# Fitting a minibinder to an HxlR-type helical surface

The chemical problem at this site was to cover a largely nonpolar stretch of helices while accommodating the charged side chains and backbone groups scattered among them. Burying hydrocarbon is generally favorable, but a polar group stripped of water needs a new partner.

The target was an HTH hxlR-type domain-containing protein from Actinomycetes: MALTRQDAAAASCEDETCPIARAVRVLDGKWTMLIIRDLLGGVRRFSELRASLVGISPKTLTDRLRELEGGGLVTRTVYAEIPPRVEYRLTETGRRLGPVVDALAVWGAGLADGPREAAGTVGTRTSAHTSAAGPQV

The starting binder had 70 residues: PSEEEVEEWLKSLDEDGREVFKKLFDVLKEMVAEASGSASDSSSGGLSDEELKALRKALMRMMKRKMNLA

The two are predicted to dock like this:
């Protein structure tokens, strides 16, 4: 029975029971937007997400997926196979993060170009990215 | 005053950064409305002005932390 009224949300909403703090926390993880990006490309298994997100620990990935599921952004489906298979996919609300991921990519590209010039030209490896024949962003 | 802090910070971002804030804010509003269980109609009227201000401030703090840690 931890129903928090509007007064708690307005004054000091730092508690985990506060919907604002919870929503922001769901999106606050280091890996969160990378997980979303992978899921925008289709349904994924846990092992596929781990392989794509080099360096993430199994515990961290599990925790992030649980938070995304609890936040209504991800659905987890268990298939009764041998061994059982678990798949993750975005909900409709989770897919609305697609434009956010795109905007982050644009913003990050601008940041990388600007500050690096002032800090010295360390390894201006010309674009080795030749696979992006379709999207020019 | 706290709303002025958010506005001042937003002005410090380039246009791409402000676009990220706007798009994130829209998704966060939906998440909060669903999580709070406020039975408002289909409009965003389920979030008071004070809740919207708190959300904007929380989003600013999150983005500032991530920008500093990057």
């Amino acid at each position: 029975m931890a129903l928090t009224r509007q007064d708690a949300a307005a004054a000091s909403c730092e508690d985990e029971t506060c919907p604002i703090a919870r929503a922001v926390r769901v999106l606050d993880g280091k890996w969160t937007m990378l997980i979303i990006r992978d899921l925008l490309g289709g349904v994924r298994r846990f092992s596929e997400l781990r392989a794509s997100l080099v360096g993430i620990s199994p515990k961290t990935l599990t925790d992030r997926l649980r938070e995304l599921e609890g936040g209504g952004l991800v659905t987890r489906t268990v298939y009764a196979e041998i061994p059982p298979r678990v798949e993750y996919r975005l909900t409709e609300t989770g897919r609305r993060l697609g434009p956010v991921v795109d905007a982050l990519a644009v913003w990050g590209a601008g940041l990388a170009d600007g500050p690096r010039e002032a800090a010295g030209t360390v390894g201006t490896r010309t674009s080795a990215h030749t696979s992006a024949a379709g999207p020019q962003v | 005053p706290s709303e002025e802090e958010v506005e001042e910070w937003l002005k410090s971002l380039d246009e791409d950064g402000r676009e990220v804030f706007k798009k994130l804010f829209d998704v966060l509003k939906e998440m909060v409305a669903e999580a709070s269980g406020s039975a408002s109609d289909s409009s965003s009227g389920g979030l008071s002005d004070e809740e919207l201000k708190a959300l904007r401030k929380a989003l600013m703090r999150m983005m500032k932390r991530k920008m500093n840690l990057a």

All structures and changes in binding described here were computed, and none was measured. At each step, a script made three replacements in the current lead, meaning the best design so far, so no outcome could be assigned to one replacement alone. Residues belong to the binder unless labeled as the target's.

## Step 1: L28I+L55F+K66R

L28, on the binder's second helix, rested against target A23, V24 and L27. On the third helix, L55 touched target I20 and K66 formed a salt bridge with target D28. The variant ranked far below the start and was dropped. It had no reliable binding mode, so contacts could not explain the loss, though altered shape at the two leucines may have spoiled the fit.

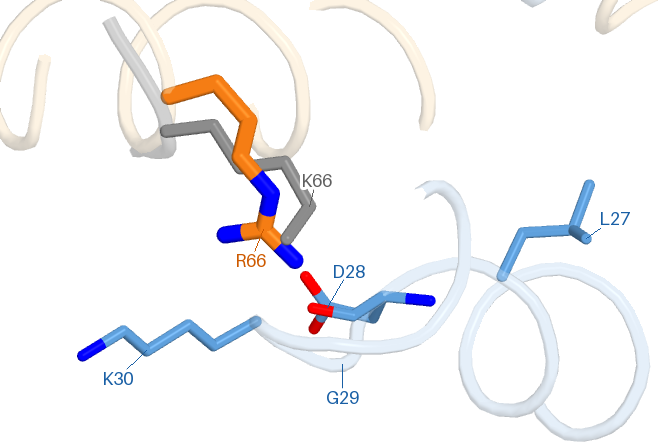
K66R is overlaid on the earlier pose near target L27, D28, G29 and K30, with the old side chain gray, the new one orange and target residues blue. Here and below, any dashes link polar atoms that lie close in one sampled model; the discussion ignores those that don't recur across predictions.

## Step 2: M31F+S36L+M62Y

M31 lay among target A23, V26, L27 and L73, M62 covered target V24, L27 and D28, and S36 had no steady partner. Predicted affinity fell. L36 reached target P19 and Y62 added a hydrogen bond to the backbone of target L27, but F31 touched only target A23 and G71. The binder shifted, losing hydrogen bonds to target W107 and T93, perhaps to make room for the rings.

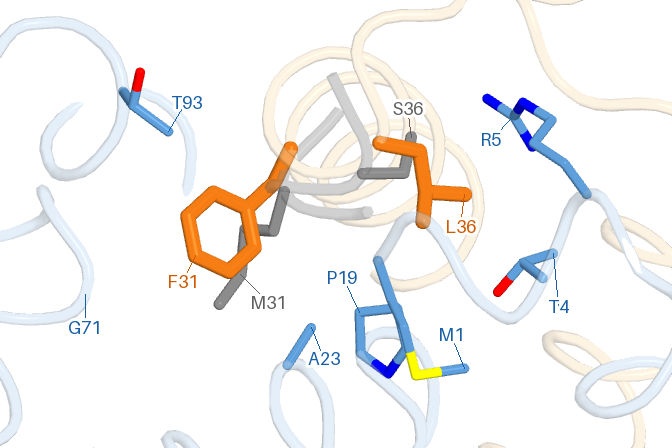
M31F+S36L is shown with target P19, A23 and G71.

## Step 3: G17Y+D26Q+E51D

G17, D26 and E51 only grazed target W107, R96 and I20, respectively. This combination scored far below the start and could not be placed with confidence. A tyrosine may have been too large for the space glycine occupied beside the target's tryptophan.

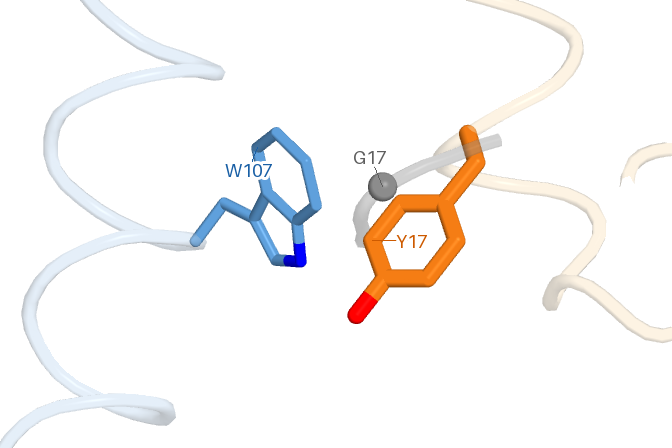
G17Y is overlaid on the earlier pose beside target W107.

## Step 4: L28R+E34L+R65N

L28 sat on the nonpolar patch around target V24, E34 brushed target T93, and R65 paired with target D28. Predicted affinity fell sharply, and no dependable complex emerged. Burying arginine's charge among hydrocarbon groups was a likely cost, as was removing a salt bridge.

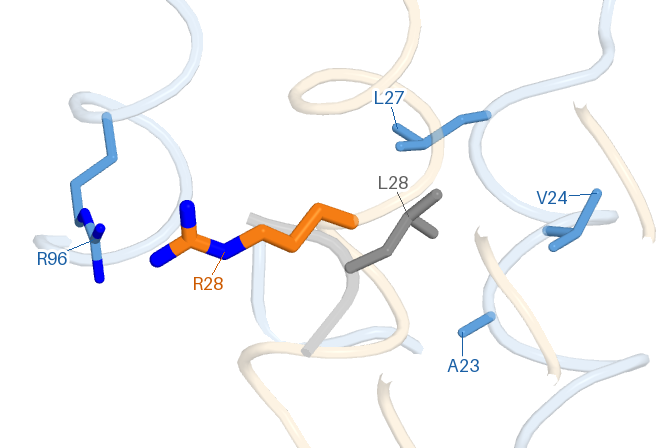
L28R is overlaid on the earlier pose with target A23, V24, L27 and R96.

## Step 5: D14E+E51M+R65I

D14, in a loop, hydrogen-bonded to target W107, while E51 skimmed target I20 and R65 bridged to target D28. The design ranked lower than the start. E14 lost the hydrogen bond, I65 had no steady contact, and M51 still hardly reached target I20. Two polar interactions had apparently been given up for little return.

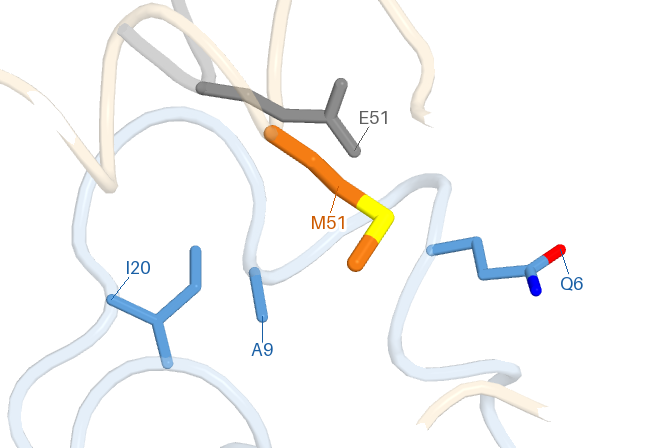
E51M is shown with target Q6, A9 and I20.

## Step 6: L28N+E51S+M62F

L28 and M62 both leaned on target V24 and L27, with E51 at the fringe of target I20. The result scored far below the start, and its placement was uncertain. Polar asparagine probably suited the patch poorly, although the rigid ring at 62 could also have contributed.

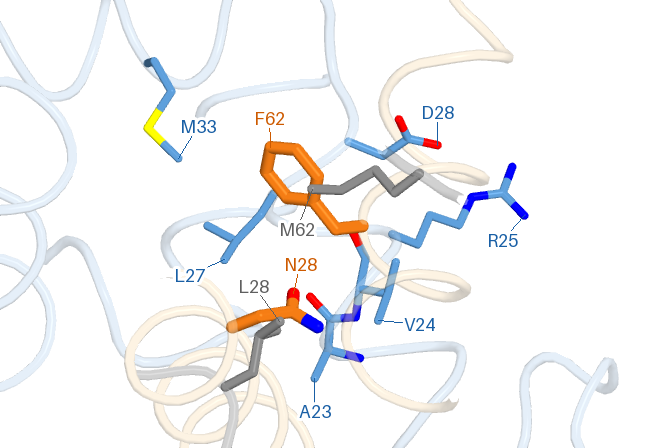
L28N+M62F is overlaid on the earlier pose near target A23, V24, L27 and D28.

## Step 7: G17Y+V27Y+E34N

V27 nestled against target R96 and L97, while G17 and E34 lightly touched target W107 and T93, respectively. A large fall in predicted affinity left the start as the current lead. With no trustworthy pose to inspect, crowding by two tyrosines was only a plausible explanation.

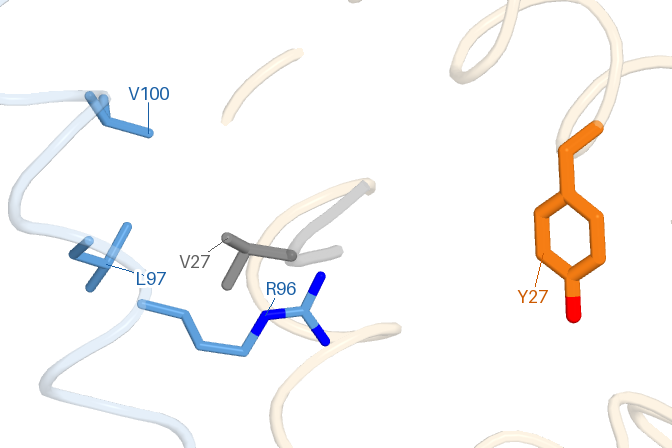
V27Y is overlaid on the earlier pose with target R96, L97 and V100.

## Step 8: S36M+E50A+A54Q

Neither S36 nor E50 had a lasting target contact, and A54 scarcely met target I20. Predicted affinity rose, and this design became the current lead. M36 now lay against target P19 and A50 against target A10. Q54 touched target A10 and I20 and hydrogen-bonded to the backbone of target A9 and A10. The gain probably came from widening the interface through underused positions.

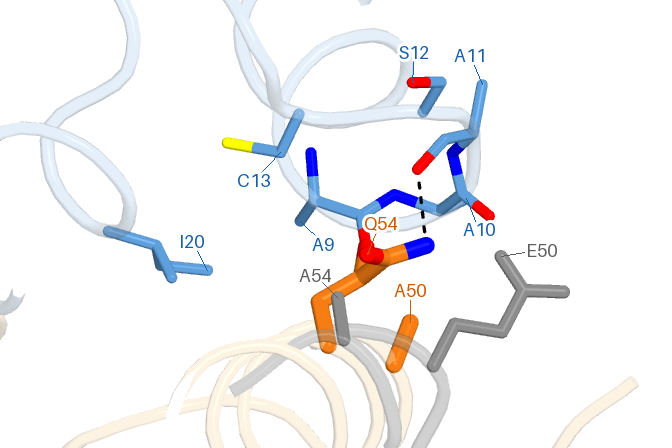
A54Q+E50A is shown with target A9, A10, C13 and I20.

## Step 9: E51M+A58H+K66M

In the new lead, E51 rested on target I20 and A58 just reached target I20 and V24. K66 held target D28 through a salt bridge and a backbone hydrogen bond. The variant ranked higher, and all three replacements were carried forward.

M51 contacted target A9 and I20, and M66 met target L104. H58 fitted among target C13, I20, A21 and V24, hydrogen-bonding to the cysteine's backbone. Added burial seemingly outweighed losing the lysine's interactions and the bond from Q54 to target A9. E51M had also appeared in the lower-ranked step 5, so its own value remained unclear.

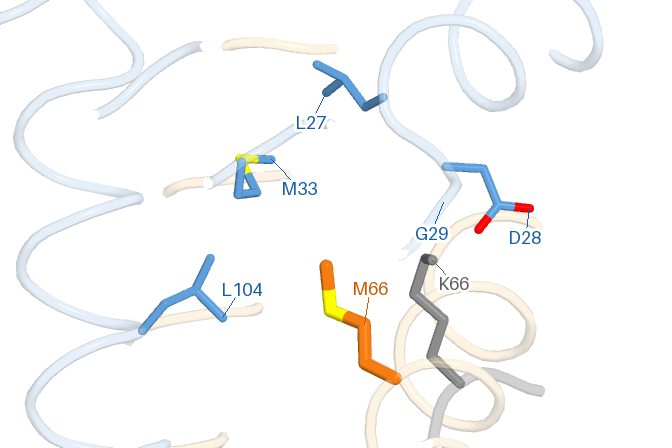
K66M is shown with target D28, M33 and L104.

## Step 10: D14N+Q54N+L55K

D14 bonded to target W107, Q54 now touched target C13, and L55 covered target I20. The design scored far below the current lead. N14 lost the hydrogen bond, N54 only brushed target A11, and K55 lay against target I20 and V24. The binder moved, and H58 lost its backbone bond and some packing. A charge on that nonpolar surface may have helped dislodge the third helix.

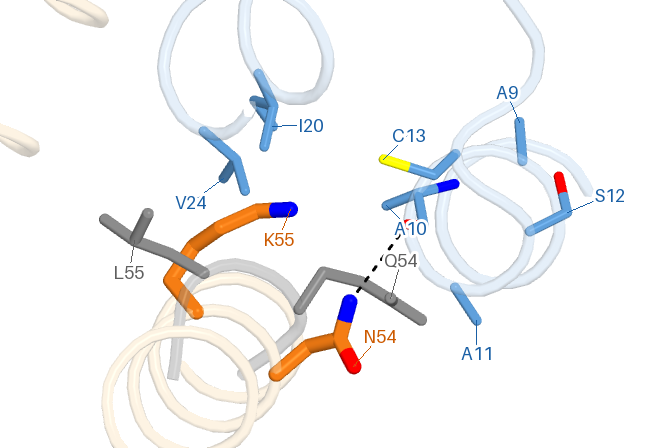
Q54N+L55K is shown with target A11, C13, I20 and V24.

## Step 11: L24Y+M31F+E34T

L24 touched target V100, M31 occupied its site beside target V26 and L73, and E34 hydrogen-bonded to target T93. Predicted affinity fell steeply. Y24 added target L27 and F31 added target G71, but T34 lost its bond, and K23, L28 and V32 each lost packing. The rings may have gained contacts at their neighbors' expense.

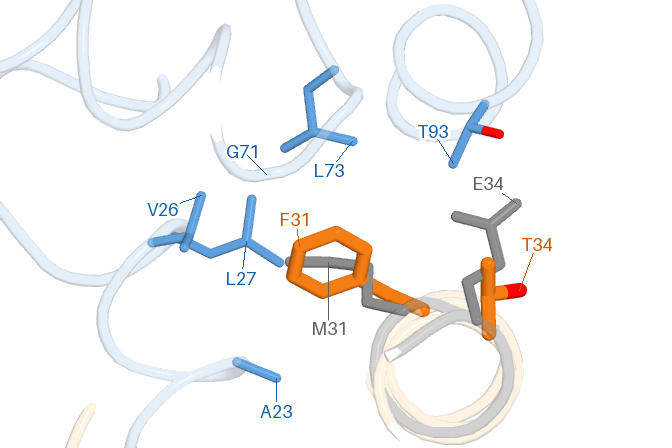
M31F+E34T is shown with target A23, V26, L27, G71, L73 and T93.

## Step 12: V27N+M62E+N68S

V27 contacted target R96 and L97, M62 spanned target V24, L27 and D28, and N68 had no regular partner. The variant ranked much lower, with no convincing bound arrangement. Two nonpolar contacts had turned polar, and E62 may also have been repelled by target D28.

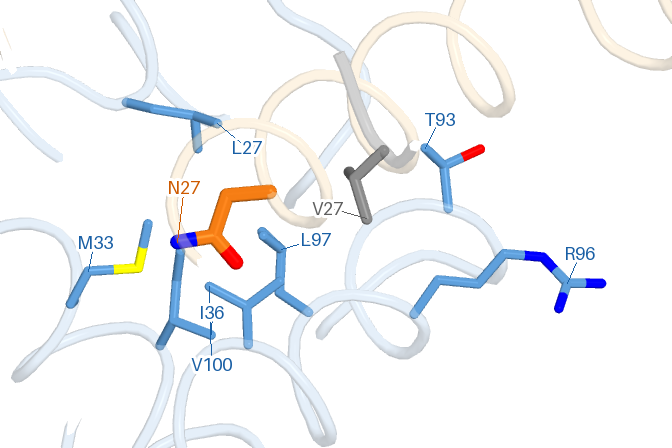
V27N is overlaid on the earlier pose near target T93, R96, L97 and V100.

## Step 13: K23L+E30Q+M62L

K23 lay along target P99, V100 and A103, E30 formed a salt bridge with target R96, and M62 covered target V24, L27 and D28. This design scored above the current lead and replaced it.

L23 kept target P99 and V100, while Q30 hydrogen-bonded to both target T93 and R96. L62 retained the methionine's partners, and R65 gained packing against target D28. Leucine was plausibly cheaper to bury than lysine and cheaper to immobilize than methionine, and the amide's bonds may have compensated for the salt bridge.

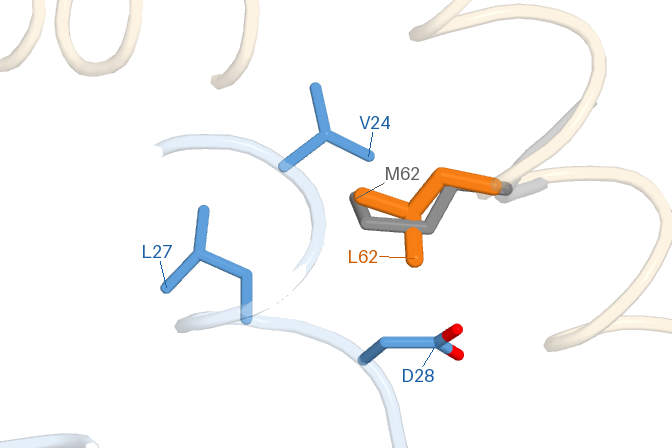
M62L is shown with target V24, L27 and D28.

## Step 14: E19R+V20I+M31I

E19 grazed target A103, V20 sat against target A103, L104 and W107, and M31 reached target A23, V26, L27 and L73. Predicted affinity fell. Contacts at 19 and 20 were unchanged, but I31 lost target V26 and L27, and D16, Q30 and E34 each lost an interaction. Branched isoleucine probably lacked methionine's reach.

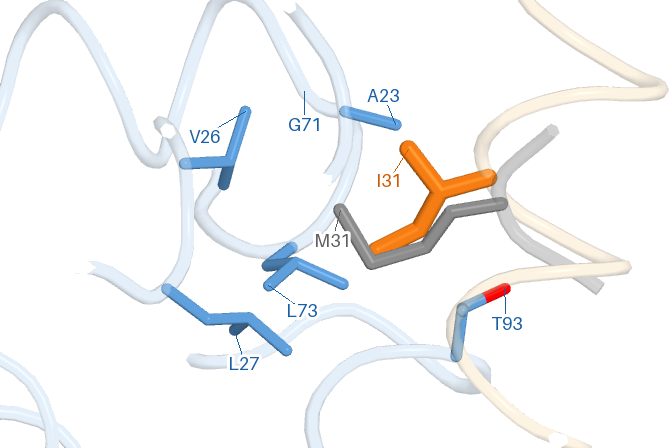
M31I is shown with target A23, V26, L27 and L73.

## Step 15: E19F+E34N+Q54K

E19 hardly touched target A103, whereas E34 hydrogen-bonded to target T93 and Q54 to the backbone of target A10. The combination ranked far lower. F19 settled onto target A103, but N34 and K54 made only glancing contacts, and Q30 and H58 lost their bonds to target T93 and C13, respectively. Disrupting both polar clusters likely outweighed the new packing.

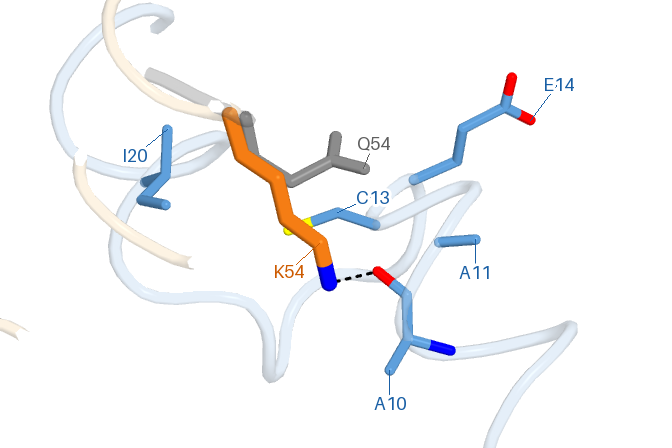
Q54K is shown with target A10, A11, C13, E14 and I20.

## Step 16: V27T+V32E+R65E

V27 met target R96 and L97, V32 met target P19 and I20, and R65 paired with target D28. Predicted affinity fell a long way, leaving the pose unresolved. Likely penalties included polar groups at both valine sites and a carboxylate facing the target's aspartate.

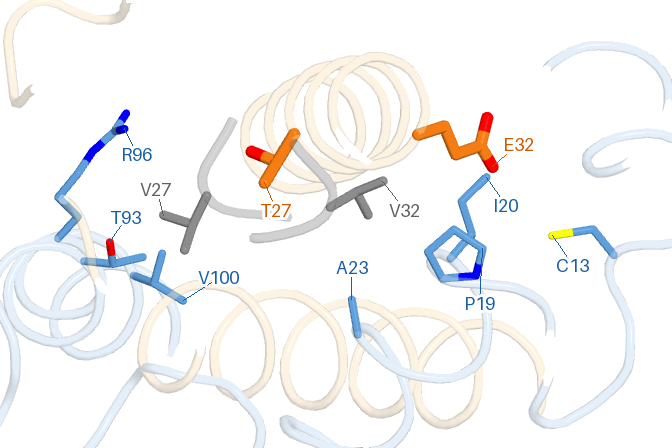
V27T+V32E is overlaid on the earlier pose near target P19, I20, R96 and V100.

## Step 17: D26Q+M36S+L47Q

D26 skimmed target R96, M36 rested on target P19, and loop residue L47 had no steady target contact. The variant scored far below the current lead. S36 and Q47 only brushed target P19 and D7, respectively, and Q26 had no stable partner. The binder shifted, separating Q30 from target T93 and D16 from target V106. Losing the methionine may have mattered, or L47 may have supported the binder's own fold.

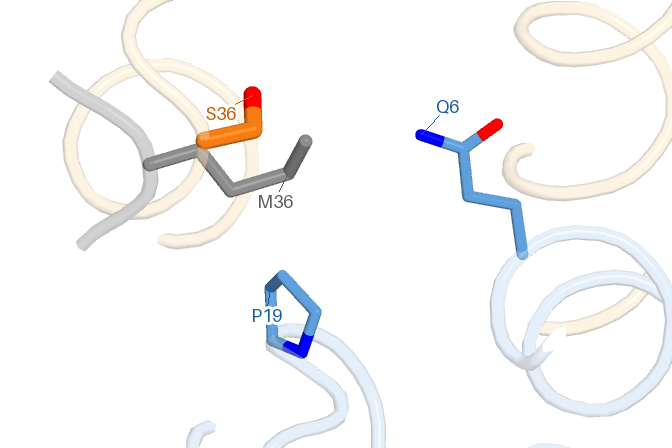
M36S is shown with target Q6 and P19.

## The final design

The best design came from step 13 and ranked far above the start. It carried K23L+E30Q+S36M+E50A+E51M+A54Q+A58H+M62L+K66M, and its interface was predicted with confidence.

Its sequence was: PSEEEVEEWLKSLDEDGREVFKLLFDVLKQMVAEAMGSASDSSSGGLSDAMLKQLRKHLMRLMKRMMNLA

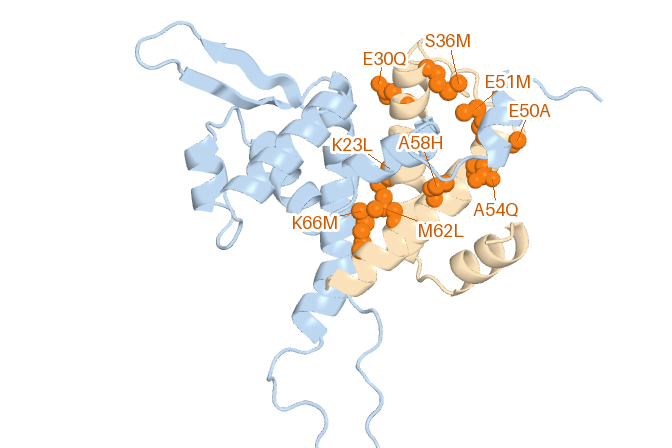
The whole final complex is shown with the target pale blue, the binder pale orange and side chains that differ from the start as orange spheres.

## What this target wanted from a binder

The predictions favored an aliphatic core on two helices. V20, L23, L24 and V27 followed the target helix running through R96 and W107, while L28, M31, V32, L55 and L62 covered the stretch from target P19 to L27. Flexible methionines at 36, 51, 63, 66 and 67 extended this surface.

Around the core, the favored polar residues had specific partners: D14 with target W107, Q30 and E34 with target T93, and Q54 and H58 with the backbone of target A10 and C13. R61 and R65 formed salt bridges with target E14 and D28, respectively, whereas the bridges from 30 and 66 were given up in designs that ranked higher.

The predictions disfavored designs with aromatic rings at 17, 24, 27, 31 or 62, polar or charged groups at 27, 28, 32, 55 or 62, or shortened side chains at 34 and 54. Even isoleucine at 28 or 31 appeared only in lower-ranked designs. Because the replacements came in groups, these were patterns more than single-residue rules, but they favored preserving the core's shape and adding contacts at its edges.